# Side-chain swaps in a minibinder against a Micrococcales kinase-domain protein

The binder covers a largely hydrophobic patch where the target's helices meet its β-sheet, bordered by an exposed strand edge and several arginines. The target is a phosphoribulokinase/uridine kinase domain-containing protein from Micrococcales. All structures and binding changes here are computed predictions, not lab measurements.

Target sequence: MARQSGHRVILGICGAPGAGKSVLADALAAHLARDTAVVVPFDGFHLASSVLEGTPLAARRGALETFDLGAYRSLIERLRRRDEATVYAPTFVRGLEEPIASAIPVPRETPLIITEGNYLLSADPILQEVRGLLDAVWYLDTPPEIRLPQLVARHMEFGKPAADARAWATGTDQRNAEEVEATRASADRIITVRRAPTRAEPPPEHP

Starting binder, 81 residues: GEEEEKARRKTRNILRALIVLIYLINQLGGPGIWEVDKPEEVILELLENLDDEEDDEETREIKRFVRKAEREVERRKRARR

The two are predicted to dock like this:
């Protein structure tokens, strides 16, 4: 179990806010054999509220500068090296709106890592280094008529009044979406969303 | 070297298998959630590359998975008639 000369693939899934990246990543992991894949969200690298509080960045949560890119790079480097028994990745807890360290165990034995986030194709030098550590980055292309209602619903689910949810989705999220959409052409592959995934599932739970 | 090239080929095959899996999930979860470009070509390409590999356990698992995807493509084509 601890011996790992085996092959590891690290796949990135990129897309605008509300594209459904986590749904695709989770679907892939759920349909593979047990212990084959671990999903490592980029969102776990959000700066904590205590860092943002009292700065202009507090109003821009979700923008690239509200993430700890160096920590993300370091985690991906550790996953690529595969020389620790277990690497523990952070997650982001909706509702709490905070990153939680050490929430996702990634054993050395895990052959597939799926990391997903808005900015995996960014021109930022740190994220370009991360991209060099990924085996591929696929872009999940979700048209606005599917993506925007999903964003609004998510914001409301986690506590925003409807008007605030719409304002955030069409303001801050849309600005971020435009930045992300500009990177689409550099993806290794594009996967198009034609219909929203079914929403019969209960609200998100902690990992 | 030769080991690096083998690793790159295996990576490409695994990524192709993941594309095929997305296609399968789409068929099982209802039509049209995720559209994968040219799934039949990805399936054929993967099978052709796996024919040249040694049959270790991982390769055999991929071959079984890809053949399941072929059957799903064929079943779906019949269902659309």
């Amino acid at each position: 179990m601890a011996r790992q000369s085996g092959h590891r693939v690290i796949l990135g899934i990129c897309g605008a806010p509300g594209a459904g990246k986590s749904v695709l990543a989770d679907a892939l992991a759920a349909h593979l054999a047990r212990d084959t894949a671990v999903v490592v969200p980029f969102d776990g690298f959000h700066l904590a509220s205590s860092v943002l509080e009292g700065t202009p960045l507090a109003a821009r949560r979700g923008a690239l500068e509200t993430f700890d890119l160096g920590a993300y790079r370091s985690l991906i480097e550790r996953l690529r090296r595969r020389d620790e028994a277990t690497v523990y990745a952070p997650t982001f807890v909706r509702g709490l709106e905070e990153p939680i360290a050490s929430a996702i165990p990634v054993p050395r034995e895990t052959p597939l890592i799926i990391t997903e986030g808005n900015y995996l194709l960014s021109a930022d030098p740190i994220l370009q280094e991360v991209r060099g550590l990924l085996d591929a980055v696929w872009y999940l292309d979700t048209p606005p008529e599917i993506r925007l209602p999903q964003l609004v619903a998510r914001h409301m689910e986690f506590g925003k009044p409807a008007a605030d949810a719409r304002a955030w989705a069409t303001g801050t999220d849309q600005r971020n979406a435009e930045e992300v959409e500009a990177t689409r052409a550099s993806a290794d592959r594009i996967i198009t969303v034609r219909r929203a995934p079914t929403r019969a599932e209960p609200p998100p739970e902690h990992p | 070297g030769e080991e690096e090239e083998k690793a790159r080929r295996k990576t490409r095959n695994i990524l192709r298998a993941l594309i095929v899996l997305i296609y399968l999930i789409n068929q099982l979860g209802g039509p049209g959630i995720w559209e994968v470009d040219k799934p039949e070509e990805v399936i054929l390409e993967l099978l052709e590359n796996l024919d040249d590999e040694e049959d270790d356990e991982e390769t055999r698992e991929i071959k079984r998975f890809v053949r399941k995807a072929e059957r799903e493509v064929e079943r779906r084509k019949r269902a659309r008639r």

The binder's first helix lies across target V9, L24, L28 and W138, while its short strand pairs with the backbone of target T192 and R194. Each variant is built on the best design so far, called the baseline. Residues belong to the binder unless marked as the target's.

## I22V/E53P

Q: I22, in the first helix, touches target L24, L28 and W138, while loop residue E53 makes no lasting target contact. True or false: I22V/E53P and the starting design should bind about equally?

A: False; the variant is predicted to bind better and becomes the baseline. V22 keeps target L24 and L28 but leaves W138, and P53 stays off the interface. Valine may fit more easily, or proline may stiffen the loop.

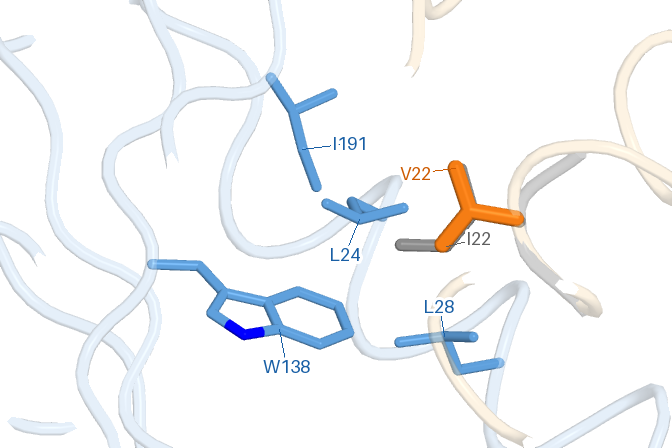
I22V, with the old side chain in gray, the new one in orange, and target L24, L28, W138 and I191 in blue. In every panel, a dashed line is a polar contact in that particular model; the text counts only contacts that most of the models share.

## E35F/E58R

Q: Strand residue E35 pairs with target T192 and forms a salt bridge with target R194. E58, in the third helix, bridges to target R82. Does E35F/E58R hurt binding?

A: Yes, predicted binding falls sharply, and the baseline stands. Both salt bridges vanish, and the backbone pairing of F35 shifts to target R194. Acids probably suit these arginines, though the swaps' effects cannot be separated.

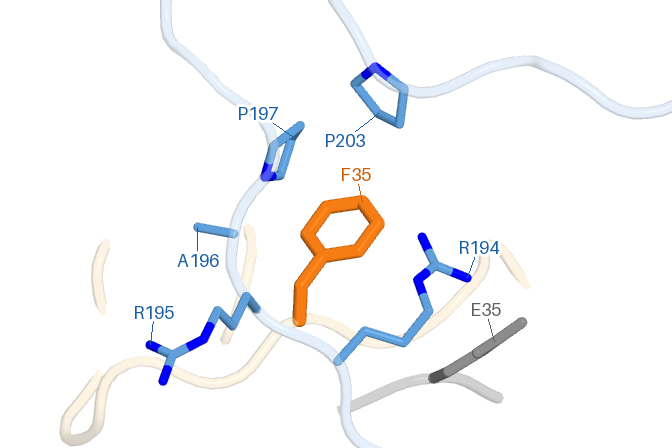
E35F near target R194 and P197, with the old binder overlaid on the new pose.

## V22I/F65Y

Q: V22 touches target L24 and L28, and F65, in the third helix, rests on target L32 and A33. Is V22I/F65Y likely to gain or lose affinity?

A: It is predicted to lose a great deal, so neither swap stays. I22 reaches target W138 again, and Y65 hydrogen-bonds to the backbone of target H31 but leaves target A33. T11 loses its hydrogen bond to target D135, suggesting that added bulk disturbs the fit.

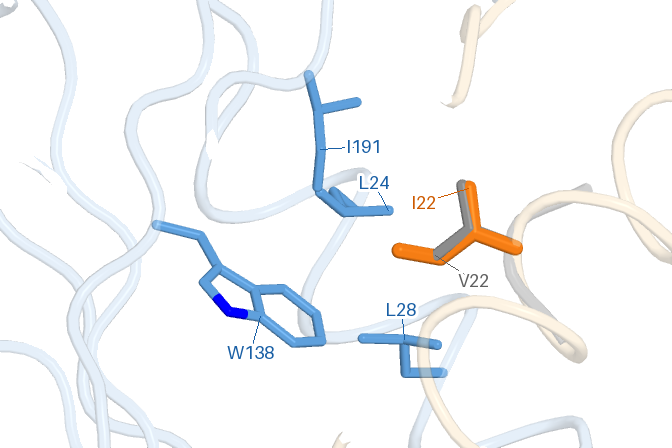
V22I beside target L24, L28, W138 and I191.

## V22I

Q: V22, against target L24 and L28, now changes alone. Would you expect V22I to make a better or a worse binder?

A: A worse one, by prediction, so valine stays. Isoleucine again gains target W138 while T11 loses its bond to target D135. Its extra carbon may crowd the helix, and the milder loss here suggests that F65Y adds harm in the previous variant.

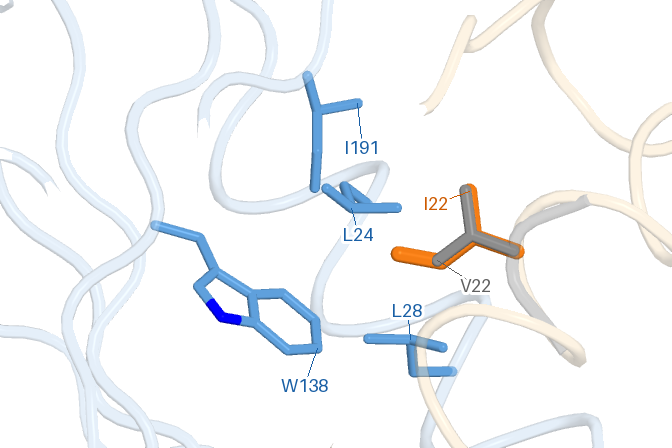
V22I among target L24, L28, W138 and I191.

## L28G

Q: Binder L28, late in the first helix, only grazes target H31. True or false: L28G and the baseline should bind about equally?

A: False; modelled binding is worse, and leucine stays. G28 has no stable target contact, and distant A7 and K10 lose contacts with target H7. Leucine may support the helix in a way that flexible glycine cannot.

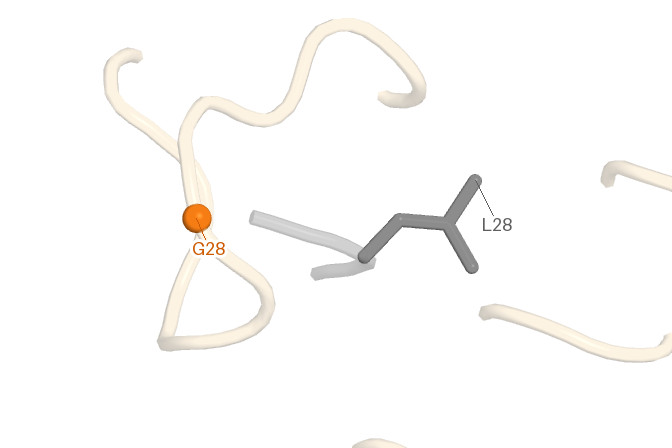
L28G, with the old binder overlaid on the new pose and no target residue near enough to draw.

## L28K/I33Y

Q: Binder L28 brushes target H31, and strand residue I33 pairs with the backbone of target R194. Does L28K/I33Y hurt binding?

A: Yes, predicted binding weakens, and both swaps are dropped. Y33 keeps the pairing and leans on target R194, while K28 finds no lasting partner. The same contacts with target H7 disappear as with L28G, which points tentatively to the missing leucine.

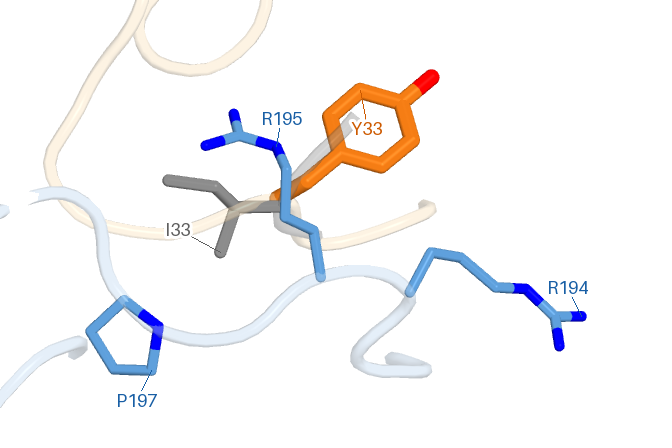
I33Y beside target R194, R195 and P197.

## I19W

Q: I19, in the first helix, touches target W138, R189 and I191. Is I19W likely to gain or lose affinity?

A: Likely neither; predicted affinity holds, and the baseline stands. W19 meets the same residues, while L18 loses touch with target W138. The large ring seems to fit without adding anything useful.

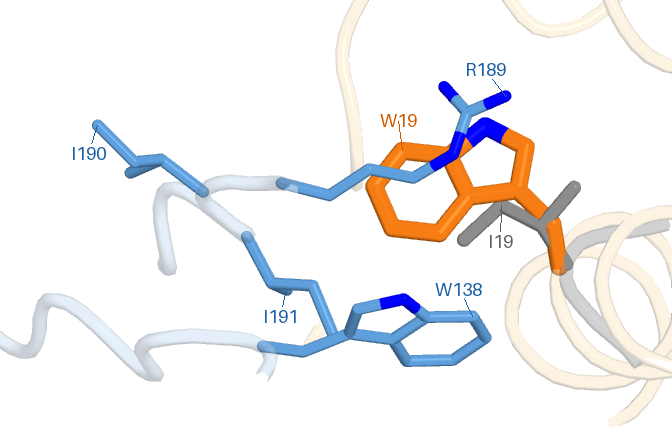
I19W near target W138, R189, I190 and I191.

## A7K

Q: A7, early in the first helix, sits against target H7. Would you judge A7K a better or a worse binder?

A: Neither; computed binding stays comparable, and alanine remains. K7 also touches target H7, with its charged tip probably left in solvent.

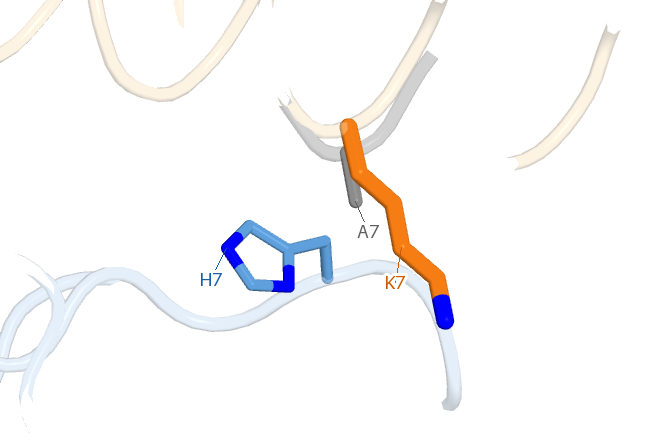
A7K next to target H7.

## I14V/P31E

Q: I14, in the first helix, touches target V9, and loop residue P31 skims target R195. True or false: I14V/P31E and the baseline should bind about equally?

A: True, as predicted, and neither swap is kept. V14 still reaches target V9, while E31 only brushes target R195 and T198. The hydrophobic contact survives and the acid forms no salt bridge, which may explain the tie.

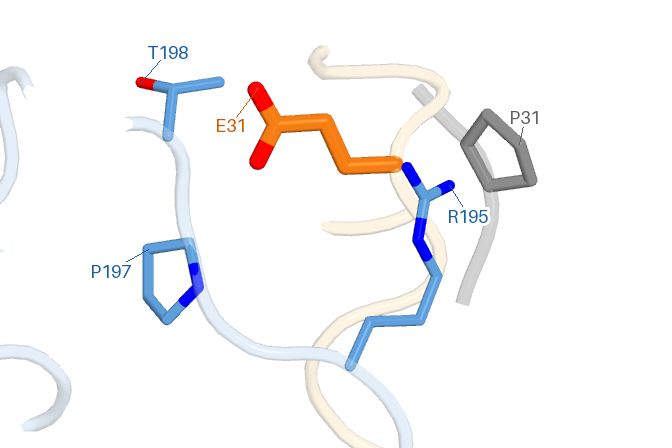
P31E near target R195, P197 and T198.

## I25A

Q: I25, in the first helix, nestles against target A27, L28 and H31. Does I25A hurt binding?

A: Yes, the predicted loss is large, so isoleucine stays. A25 scarcely reaches target H31, and K10 and T11 lose hydrogen bonds to target H7 and D135, respectively. Alanine probably removes a hydrophobic anchor that seats the whole helix.

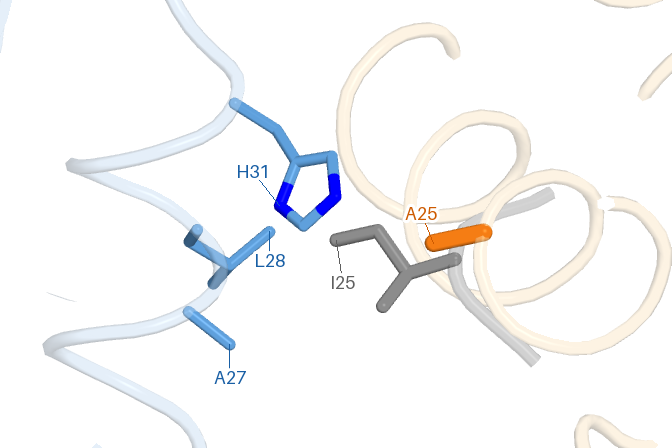
I25A facing target A27, L28 and H31.

## K10L/L28I

Q: K10, in the first helix, hydrogen-bonds to the backbone of target H7 but lies near the like charge of target R82. Binder L28 grazes target H31. Is K10L/L28I likely to gain or lose affinity?

A: It is expected to lose affinity and is set aside. L10 touches target H7 without the hydrogen bond, and I28 makes no lasting target contact. Losing that bond, or placing a β-branched residue at 28, may outweigh any relief from repulsion.

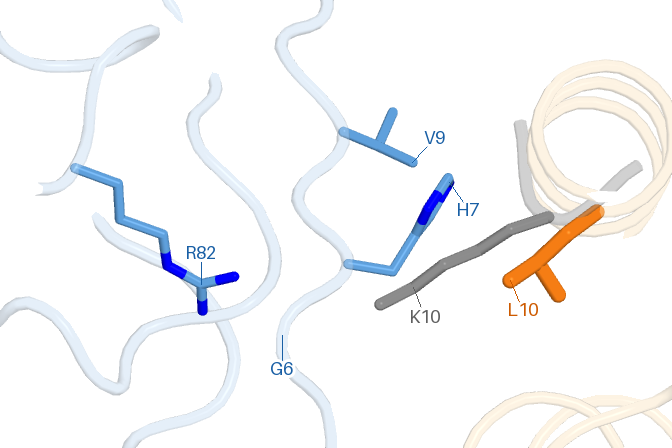
K10L beside target G6, H7, V9 and R82.

## G32Y/F65Q

Q: Strand residue G32 lightly touches target R194 and R195, and F65 rests on target L32 and A33. Would you expect G32Y/F65Q to make a better or a worse binder?

A: A better one, by prediction, and it becomes the baseline. Y32 lies against target I146, V193 and R195 and hydrogen-bonds to target Q150. Q65 keeps the old contacts and adds hydrogen bonds to target T36 and the backbone of target A33. Either the ring's new packing or the amide's bonds could be responsible.

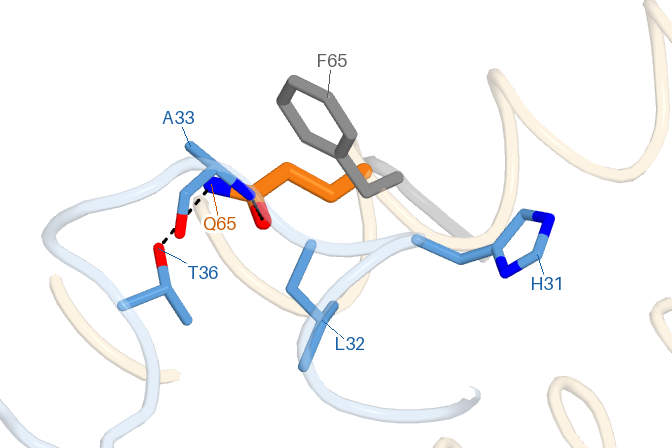
F65Q beside target H31, L32, A33 and T36.

## V22S/I33Y

Q: V22 now rests on target L28 alone, while I33 pairs with target R194 and touches target A196. True or false: V22S/I33Y and the baseline should bind about equally?

A: True; modelled binding is similar, and the baseline stands. S22 only skims target L24 and L28, and Y33 keeps the backbone pairing. Unless the effects cancel, position 22 seems to need little bulk, and position 33 to work mainly through its backbone.

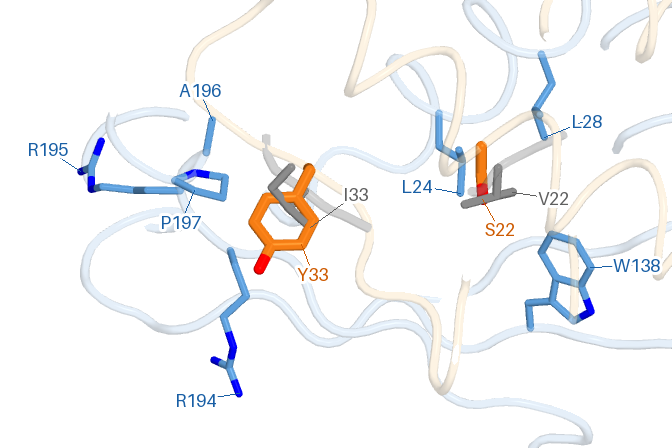
V22S and I33Y with target L24, L28, W138, R194 and A196.

## K38I

Q: K38, in the loop after the strand, has no stable contact with the target. Does K38I hurt binding?

A: No, it is predicted to help, and it joins the baseline. I38 settles against target R189, D37 gains a salt bridge to that arginine, and V36 meets target I191. Replacing a positive charge with a hydrophobic side chain plausibly lets the loop approach the arginine.

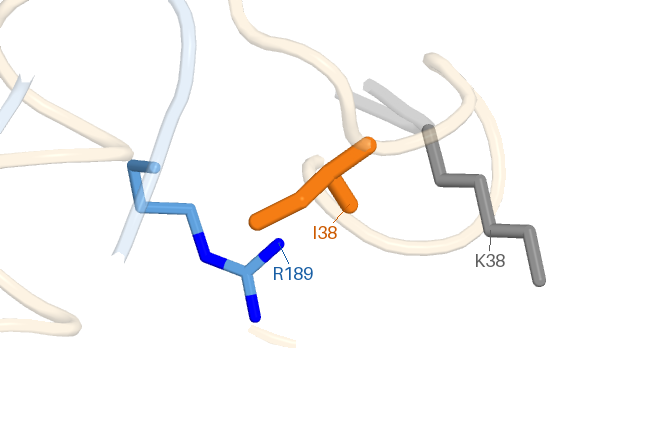
K38I next to target R189.

## Y32F

Q: Y32 now touches target Q150 and V193 and hydrogen-bonds to the former. Is Y32F likely to gain or lose affinity?

A: Likely neither; computed affinity holds, and tyrosine stays. F32 loses the hydrogen bond but lies against target I146 and V193, suggesting that the hydroxyl is dispensable.

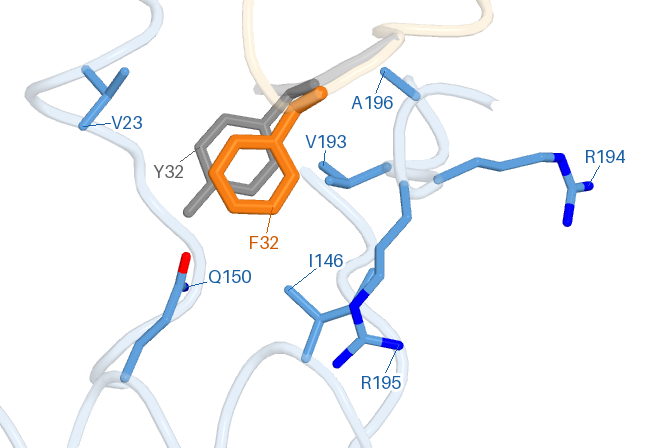
Y32F among target I146, Q150, V193 and R195.

## The final design and what the target wants

The best design carries I22V/G32Y/K38I/E53P/F65Q. It is predicted to bind far better than the start, with a confidently modelled interface.

Final sequence: GEEEEKARRKTRNILRALIVLVYLINQLGGPYIWEVDIPEEVILELLENLDDPEDDEETREIKRQVRKAEREVERRKRARR

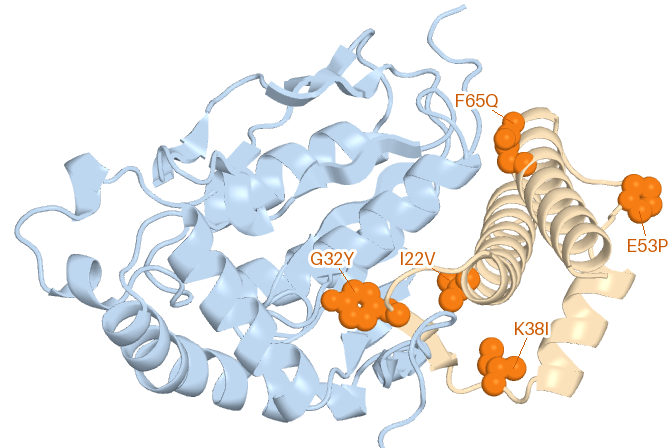
The final complex, with the target in pale blue, the binder in pale orange and side chains that differ from the start as orange spheres.

The predictions favor a hydrophobic face on the first helix, built from positions 14, 15, 18, 19, 21 and 25. Position 25 needs more bulk than alanine against target A27, L28 and H31, whereas position 22 does better with valine than isoleucine. Leucine is favored at binder position 28, although its direct contacts do not explain why. Polar K10 and T11 supply hydrogen bonds at the helix's other end.

Along the target's strand edge, the predictions favor backbone pairing through positions 33 and 35, and isoleucine over lysine at 38. Acids at 35, 37 and 58 complement target R194, R189 and R82. An aromatic ring at 32 and glutamine at 65 are favored as a pair.

The swaps to avoid, on these predictions, are those that trim 25 to alanine, replace binder L28, remove the acids at 35 and 58 together, or enlarge V22, especially alongside tyrosine at 65. Extra size at 7 or 19 brings no expected gain.